The target is a bacterial DUF5618 domain-containing protein.

Target sequence: MQKRQAKRQIIKEGEAIRYLENAREILRNTQIEGNNYMDRKPIREAFGTAYLAVLEAINEALIKKGLTPKQLPKKVETYRIALQDHLSVKNGKLLKEFNSLYDALHIAGYYQGLLYEVHLVKEAMKATERFIKKVTA

Starting minibinder sequence: SKKEKRYAIYRKVIKILSKYKLKDSVLDAFRYQGIEWEELKKAPPGSPQMDNFLDIIDNKLKLETLLIMAAVNKEDKRELLKLGKEARKLA

Folding the sequences together gives this model.
């Protein structure tokens, strides 16, 4: 049991960073004019991919805490509960950071397509990286 | 004091945002941060509502995203971003 769980954790390591690098690749291939990305479709896709990176980082951390792949959350509400119960019990800072990334990456960036200024998009990717590093440390 | 100056800054932020009719999506974003907007407008210094609101002001990404979601006009967005920067210098 313990050996099987450890093997799955090792196999799953680095997936969150891979998603983030995919999002950054999309951004590198998107033309900038002045202070804005020119084409919003790839920017929305980059935000969606970065949001998946956030979810995968949480998945990696939960597996390290002993959850099986079947026990991983499937909805945003259960991700919040899992963060609170397993990863952020002491001060709630990870949960607050997740909620902010959900709003920026999934809602404003991906769904609504409102975030296309270069400075803001790059800041969002940096915040995603910081969260991944904190949660998988 | 720096605390009093920060409190004055966030009261200015609340006053400007109160000009806007915030959509349910913005109100839900506040609730995820532990903030009920109508309680925040009345909240005293040191209250949990105000502390949680300061967390937003202290985080540049959170503030900028909120202002875009709230459809704050260009002039008010510039002023609110300036106020947020001033508050962070005092943190």
């Amino acid at each position: 049991m313990q050996k099987r769980q450890a093997k799955r954790q090792i196999i799953k390591e680095g997936e969150a960073i891979r998603y983030l690098e995919n999002a950054r690749e999309i951004l590198r291939n998107t033309q900038i004019e002045g202070n804005n990305y020119m084409d919003r479709k790839p920017i929305r896709e980059a935000f969606g991919t970065a949001y998946l990176a956030v979810l995968e980082a949480i998945n990696e951390a939960l597996i390290k805490k002993g959850l099986t792949p079947k026990q991983l959350p499937k909805k945003v509400e259960t991700y919040r509960i899992a963060l609170q119960d397993h990863l952020s019990v002491k001060n709630g800072k990870l949960l607050k950071e997740f909620n902010s990334l959900y709003d920026a990456l999934h809602i404003a960036g991906y769904y609504q397509g409102l975030l296309y200024e270069v400075h803001l998009v790059k800041e969002a990717m940096k915040a995603t990286e910081r969260f991944i590093k904190k949660v998988t440390a | 004091s720096k605390k009093e100056k920060r409190y004055a800054i966030y009261r200015k932020v609340i006053k400007i945002l109160s000009k806007y009719k915030l959509k349910d999506s913005v109100l839900d974003a506040f609730r995820y941060q532990g903030i009920e907007w109508e309680e925040l407008k009345k909240a005293p210094p040191g209250s949990p509502q105000m502390d949680n609101f300061l967390d937003i002001i202290d985080n540049k990404l959170k503030l900028e995203t909120l202002l875009i979601m709230a459809a704050v006009n260009k002039e008010d967005k510039r002023e609110l971003l300036k106020l947020g920067k001033e508050a962070r210098k005092l943190a």

All structures and binding effects described here are computed predictions, which only experiments could confirm.

Could you say whether Y10A in the binder is predicted to favour binding to the target?

Yes, and by a large margin. Neither the tyrosine nor the alanine, in helix 1, keeps a steady contact with the target, but hydrogen bonds appear elsewhere: binder S25 to target Q112, binder Y32 to target R80, and binder Q33 to the backbone of target K96. Removing the bulky ring may let helix 2 settle more favourably against the target. This mutant becomes the working design, the best so far, on which further mutations are made and judged.

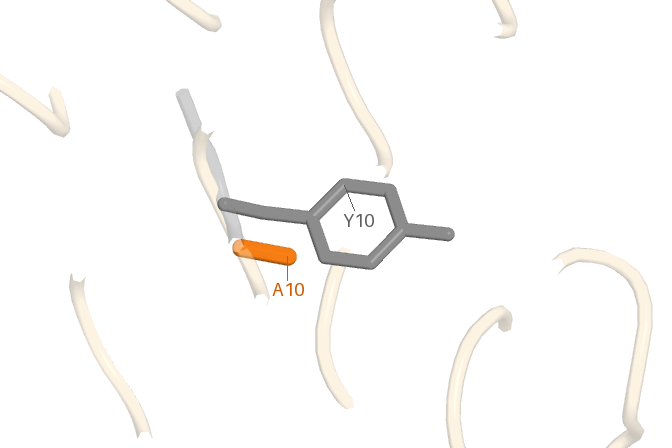
Y10A, with the old side chain in gray and the new one in orange; target residues are blue in close-ups, though none is near enough to be drawn here. Only one of the repeated predictions is pictured each time, with dashes for its possible hydrogen bonds; the discussion ignores those that don't recur across predictions.

Is T65G likely to be harmful to binding?

Yes, likely very harmful. T65, in binder helix 5, rests against target A104, and with glycine there the binder has no reliably predicted position on the target. Glycine offers no side chain to pack and tends to destabilise helices, either of which could explain the loss. T65 stays.

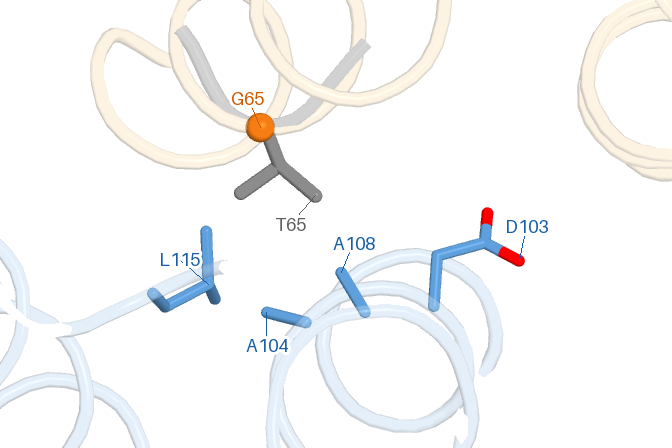
T65G, overlaid on the working design's pose, with target D103, A104, A108 and L115.

Is the T65W mutant predicted to strengthen or weaken binding?

It is predicted to weaken it greatly, and again no dependable complex emerges. Tryptophan is probably too large for the space that threonine fills against target A104. Taken with the glycine result, this suggests a site suited to a modest side chain, and the threonine is kept.

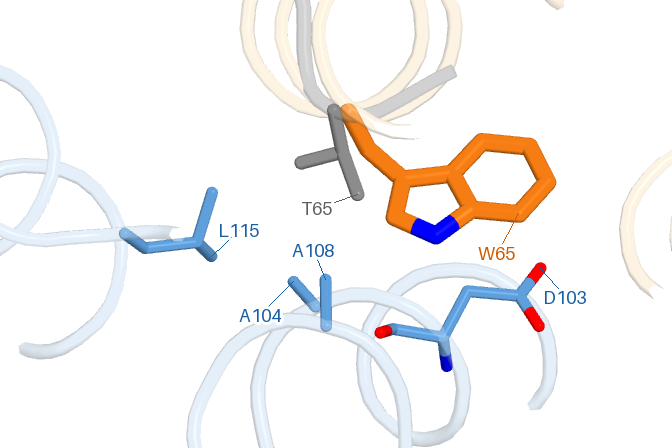
T65W, overlaid on the working design's pose, with target D103, A104, A108 and L115.

Would D55A be expected to favour binding?

It is predicted to be neutral. D55, in binder helix 4, forms a salt bridge with target K96, whereas alanine makes no lasting contact. Salt bridges often yield little net gain because both charges give up favourable interactions with water, and that may be the case here. The working design keeps D55.

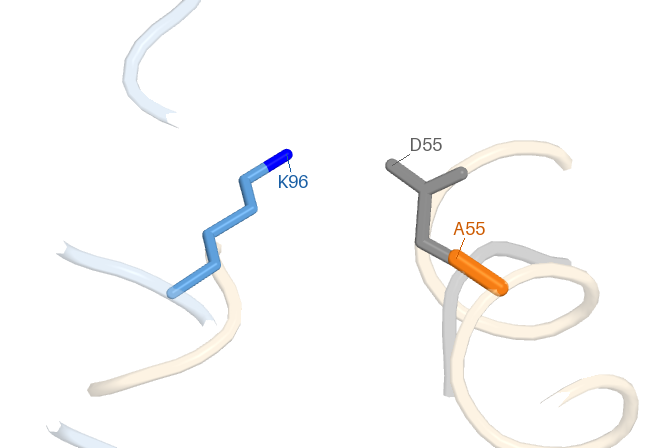
D55A, shown with target K96.

Is L61R+K62D likely to harm binding?

Yes, likely severely. In binder helix 5, L61 packs against target A104 and A124, while binder K62 lies against target S100 and forms a salt bridge with target D103. The mutant cannot be placed with confidence. Arginine would bring a charge to a nonpolar patch and aspartate would face another aspartate, so both are plausible culprits. Neither is carried forward.

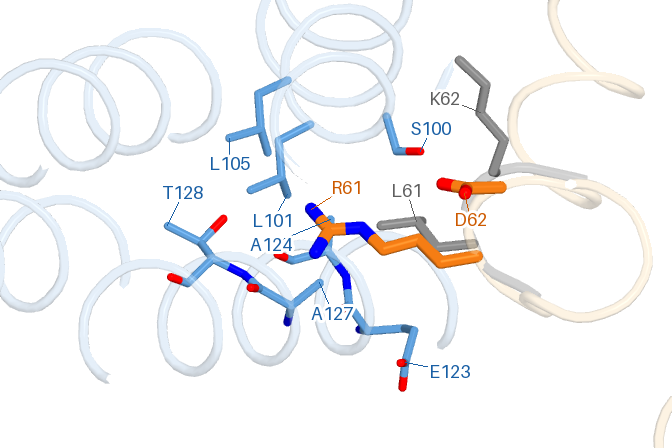
L61R+K62D, overlaid on the working design's pose, with target residues including S100, L101, E123 and A124.

Is L61F+L66I predicted to strengthen or weaken binding?

It is predicted to strengthen it. Binder F61 keeps the leucine's contacts with target A104 and A124 and also reaches target L120 and E123. Position 66, also in helix 5, has no steady target contact before or after. Elsewhere, binder Y32 loses its hydrogen bond to target R80 and gains packing against target Y102. Fuller coverage of the patch by the aromatic ring is a reasonable explanation, but the two mutations are not tested apart. Both enter the working design.

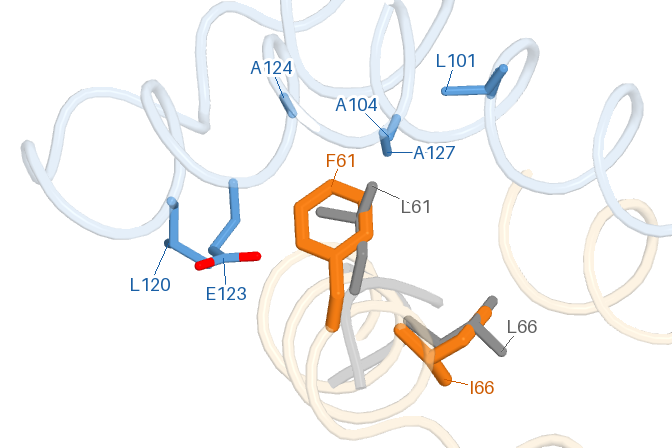
L61F+L66I, with target residues including A104, L120, E123 and A124.

Could you say whether K62H is a favourable change for predicted binding?

Yes, it is favourable. Going into this mutant, binder K62 is modelled only as packing against target S100. Histidine keeps that contact and both packs against and hydrogen-bonds to target D103, so its compact polar ring seems to fit better than a flexible lysine. Binder D55 and T65 gain packing against target K96 and D103 respectively, while binder Y32 loses its packing on target N99 and binder Q33 its bond to the target backbone. K62H joins the working design.

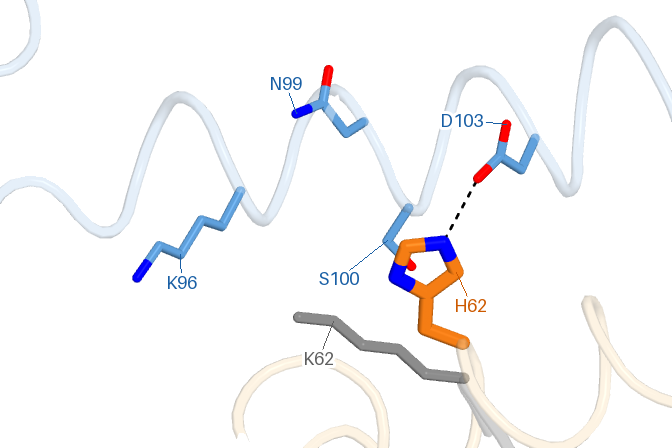
K62H, with target K96, N99, S100 and D103.

Is K23F+D55W likely to be harmful to binding?

Yes, likely very harmful. Binder K23 sits in a loop and only grazes target Q112 and L114, while binder D55 packs and pairs its charge with target K96. With both charged residues replaced by large aromatics, no trustworthy binding arrangement is predicted. This mutant alone cannot show which change is responsible, and it is set aside.

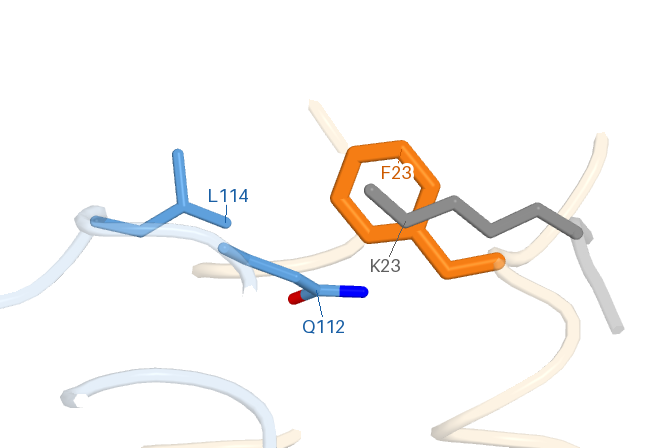
K23F, overlaid on the working design's pose, with target Q112 and L114.

Is H62E predicted to strengthen or weaken binding?

It is predicted to weaken it. Glutamate still lies against target S100, but it gives up the histidine's packing and hydrogen bond with target D103 and puts a negative charge near that aspartate. The neighbouring contact changes that came with K62H also reverse. Repulsion and the lost bond probably account for the decline, so H62 stays.

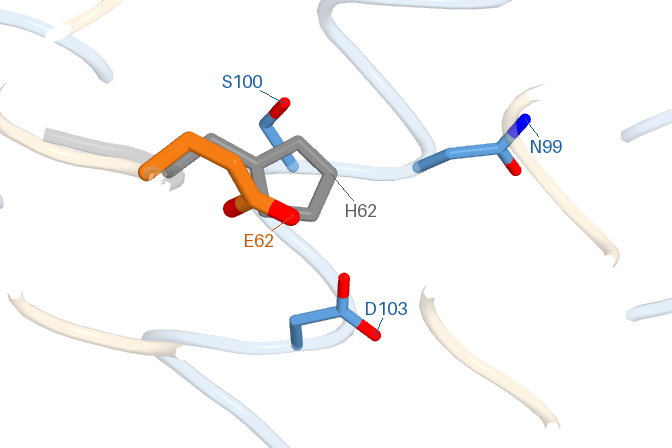
H62E, with target N99, S100 and D103.

Would F61R be expected to favour binding?

No, it is predicted to be strongly unfavourable. The binder's phenylalanine lies against target A104, E123 and A124, and the arginine mutant has no convincing docked position. Although target E123 might seem a partner for a positive charge, nonpolar packing over the alanines appears to matter more. F61 is retained.

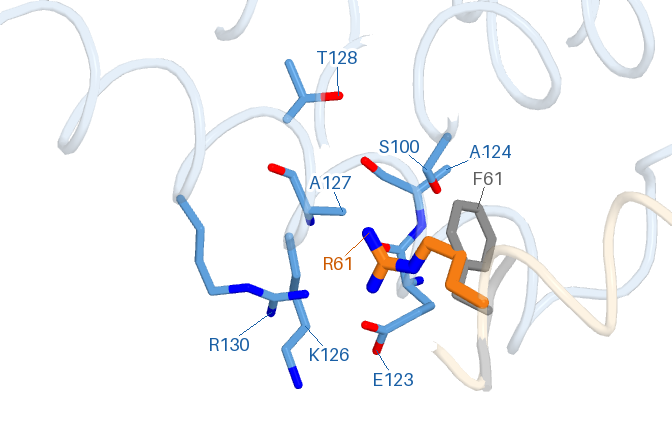
F61R, overlaid on the working design's pose, with target residues including E123, A124 and A127.

Is D55W on its own likely to harm binding?

No, it is likely neutral. Tryptophan loses the salt bridge but still packs against target K96. Binder Y32 and Q33 gain contacts with target N99 and K96 respectively, and binder T65 loses its contact with target D103. Since D55W is tolerated, the large loss with K23F+D55W points to K23F, alone or in combination. The working design is unchanged.

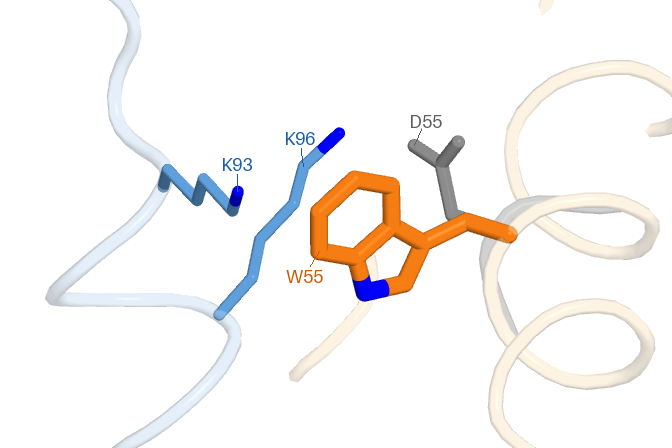
D55W, with target K93 and K96.

Is the A29H mutant predicted to strengthen or weaken binding?

It is predicted to weaken it greatly. A29, in binder helix 2, only brushes target D103, whereas histidine packs against it and forms a hydrogen bond. Binder Y32 and Q33 also gain hydrogen bonds. However, binder S25 loses its bond to target Q112, and binder Y32 and D55 lose packing against target Y102 and K96 respectively. The larger side chain may push helix 2 out of its preferred position, at a cost the new contacts cannot repay. A29 stays.

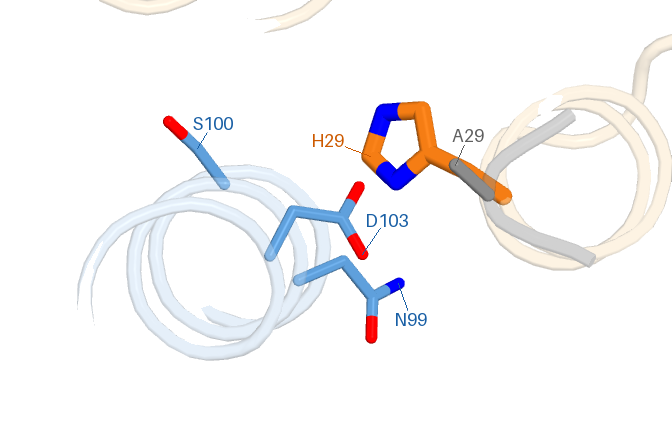
A29H, with target N99, S100 and D103.

Could you say whether F61R+H62T is predicted to favour binding?

No, it is highly unfavourable. The mutant replaces both the ring over target A104 and A124 and the histidine bonded to target D103, and its placement becomes uncertain. F61R alone already causes a large loss, so little can be learned about threonine at position 62. Neither mutation is kept.

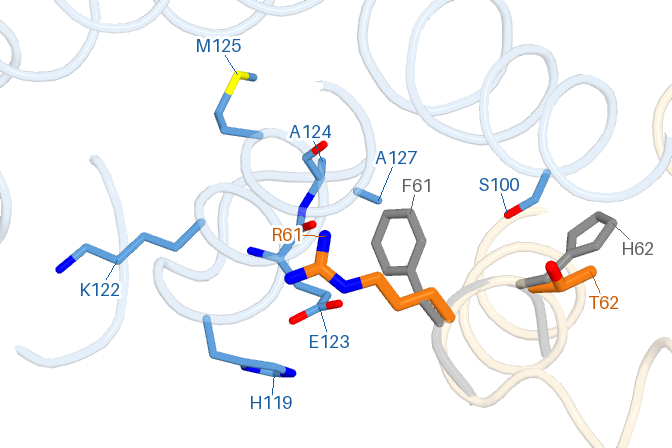
F61R+H62T, overlaid on the working design's pose, with target residues including S100, E123 and A124.

Is K23R+N59R likely to be harmful to binding?

Yes, likely very harmful. Both positions lie in binder loops. R23 loses the lysine's faint contact with target Q112 and L114, and position 59 goes from skimming target S100 to packing against target K96. Binder D55 no longer packs on that lysine, binder T65 loses target D103, and binder F61 trades target E123 for L101. An arginine beside a target lysine may unsettle the interface, but neither mutation is isolated. The pair is dropped.

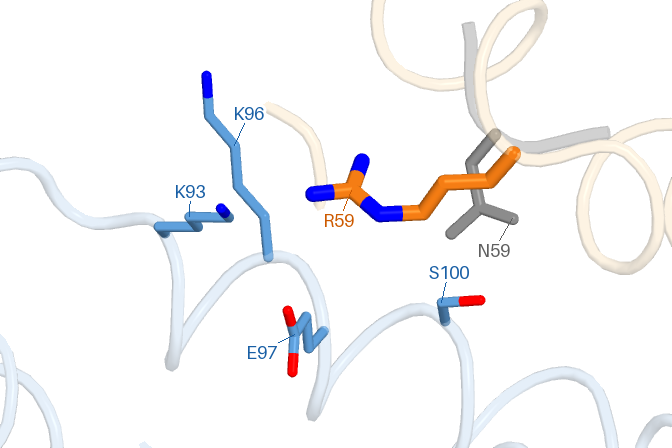
N59R, with target K93, K96, E97 and S100.

Is Y32Q predicted to strengthen or weaken binding?

Neither; predicted binding stays about the same. Glutamine, in binder helix 2, loses the tyrosine's packing against target R80 and Y102 but preserves the backbone hydrogen bond to target N99. The ring therefore seems to contribute less than its contacts suggest. The working design keeps Y32.

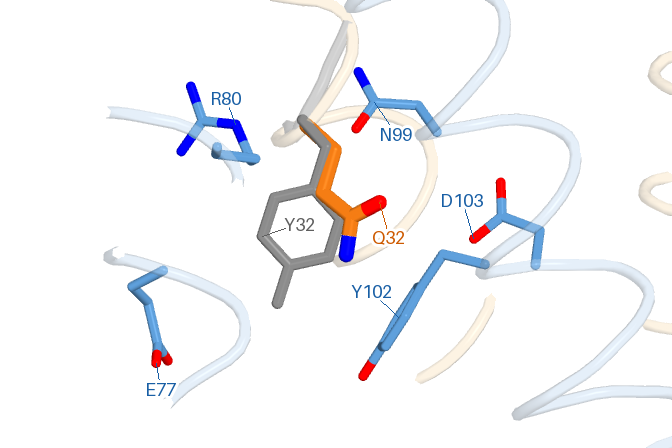
Y32Q, with target residues including R80, N99 and Y102.

Would F61K be expected to favour binding?

No, it is predicted to be far worse. Without the ring against target A104, E123 and A124, no reliable complex is modelled. Lysine behaves as arginine does, which supports the inference that this patch suits a hydrophobic side chain and tolerates a positive charge poorly. F61 stays.

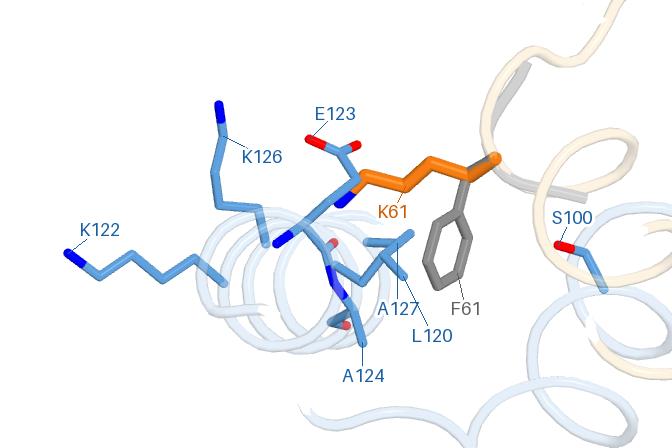
F61K, overlaid on the working design's pose, with target residues including L120, E123 and A124.

Is K23S likely to harm binding?

No, it is likely neutral. Serine gives up the binder loop's glancing contact with target Q112 and L114 at no apparent cost. Simply losing the lysine is thus unlikely to explain the earlier double mutants at this position, although a bulky replacement could still be a problem. The working design keeps K23.

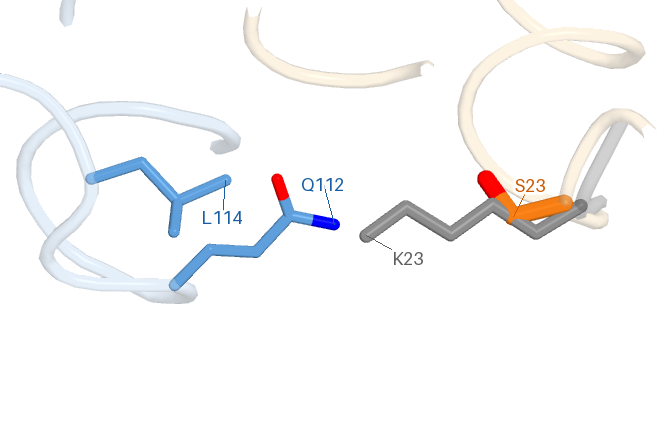
K23S, with target Q112 and L114.

Is A29L+D55N predicted to strengthen or weaken binding?

It is predicted to weaken it greatly. Binder L29 packs against target D103 and I107, where alanine hardly reaches the surface, and binder N55 stays against target K96 without the salt bridge. Meanwhile, binder T65 loses target D103 and binder M69 loses target I107, as though the leucine displaces them. Because position 55 tolerates alanine and tryptophan while A29H fares badly, A29L is the likelier cause, though it is not tested alone. Neither mutation is adopted.

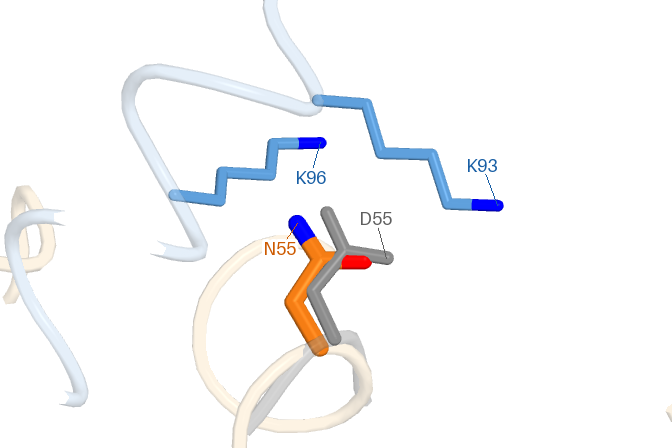
D55N, with target K93 and K96.

The best design in the series is Y10A+L61F+K62H+L66I. Its interface is modelled with confidence, and its predicted binding is far better than that of the starting design.

Final sequence: SKKEKRYAIARKVIKILSKYKLKDSVLDAFRYQGIEWEELKKAPPGSPQMDNFLDIIDNKFHLETILIMAAVNKEDKRELLKLGKEARKLA

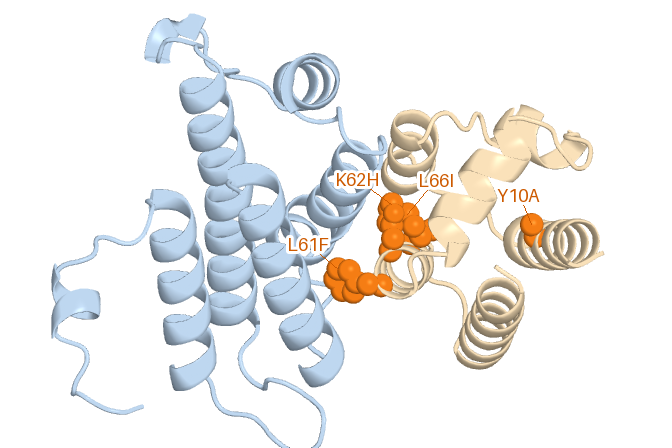
The whole final complex, with the target in pale blue, the binder in pale orange and the side chains that differ from the start as orange spheres.

Against this target, the predictions favour an interface carried by binder helix 5. They prefer a large hydrophobic residue such as phenylalanine at position 61, over target A104 and A124; histidine at 62, hydrogen-bonded to target D103; and a modest side chain such as threonine at 65. Binder E64, I68 and M69 extend the packing across target I107, A108, L114, L115 and L120, and binder S25 bonds to target Q112, though none of these is tested by mutation. Alanine is favoured at binder position 29, where room seems limited, and at position 10, where it appears to act indirectly. Binder positions 32 and 55 are more forgiving, and 23 accepts serine.

In the binder, the predictions argue against a positive charge at 61, a negative charge at 62, glycine or tryptophan at 65, and bulk at 29. With less certainty, they also disfavour phenylalanine at 23 and arginines introduced together at 23 and 59.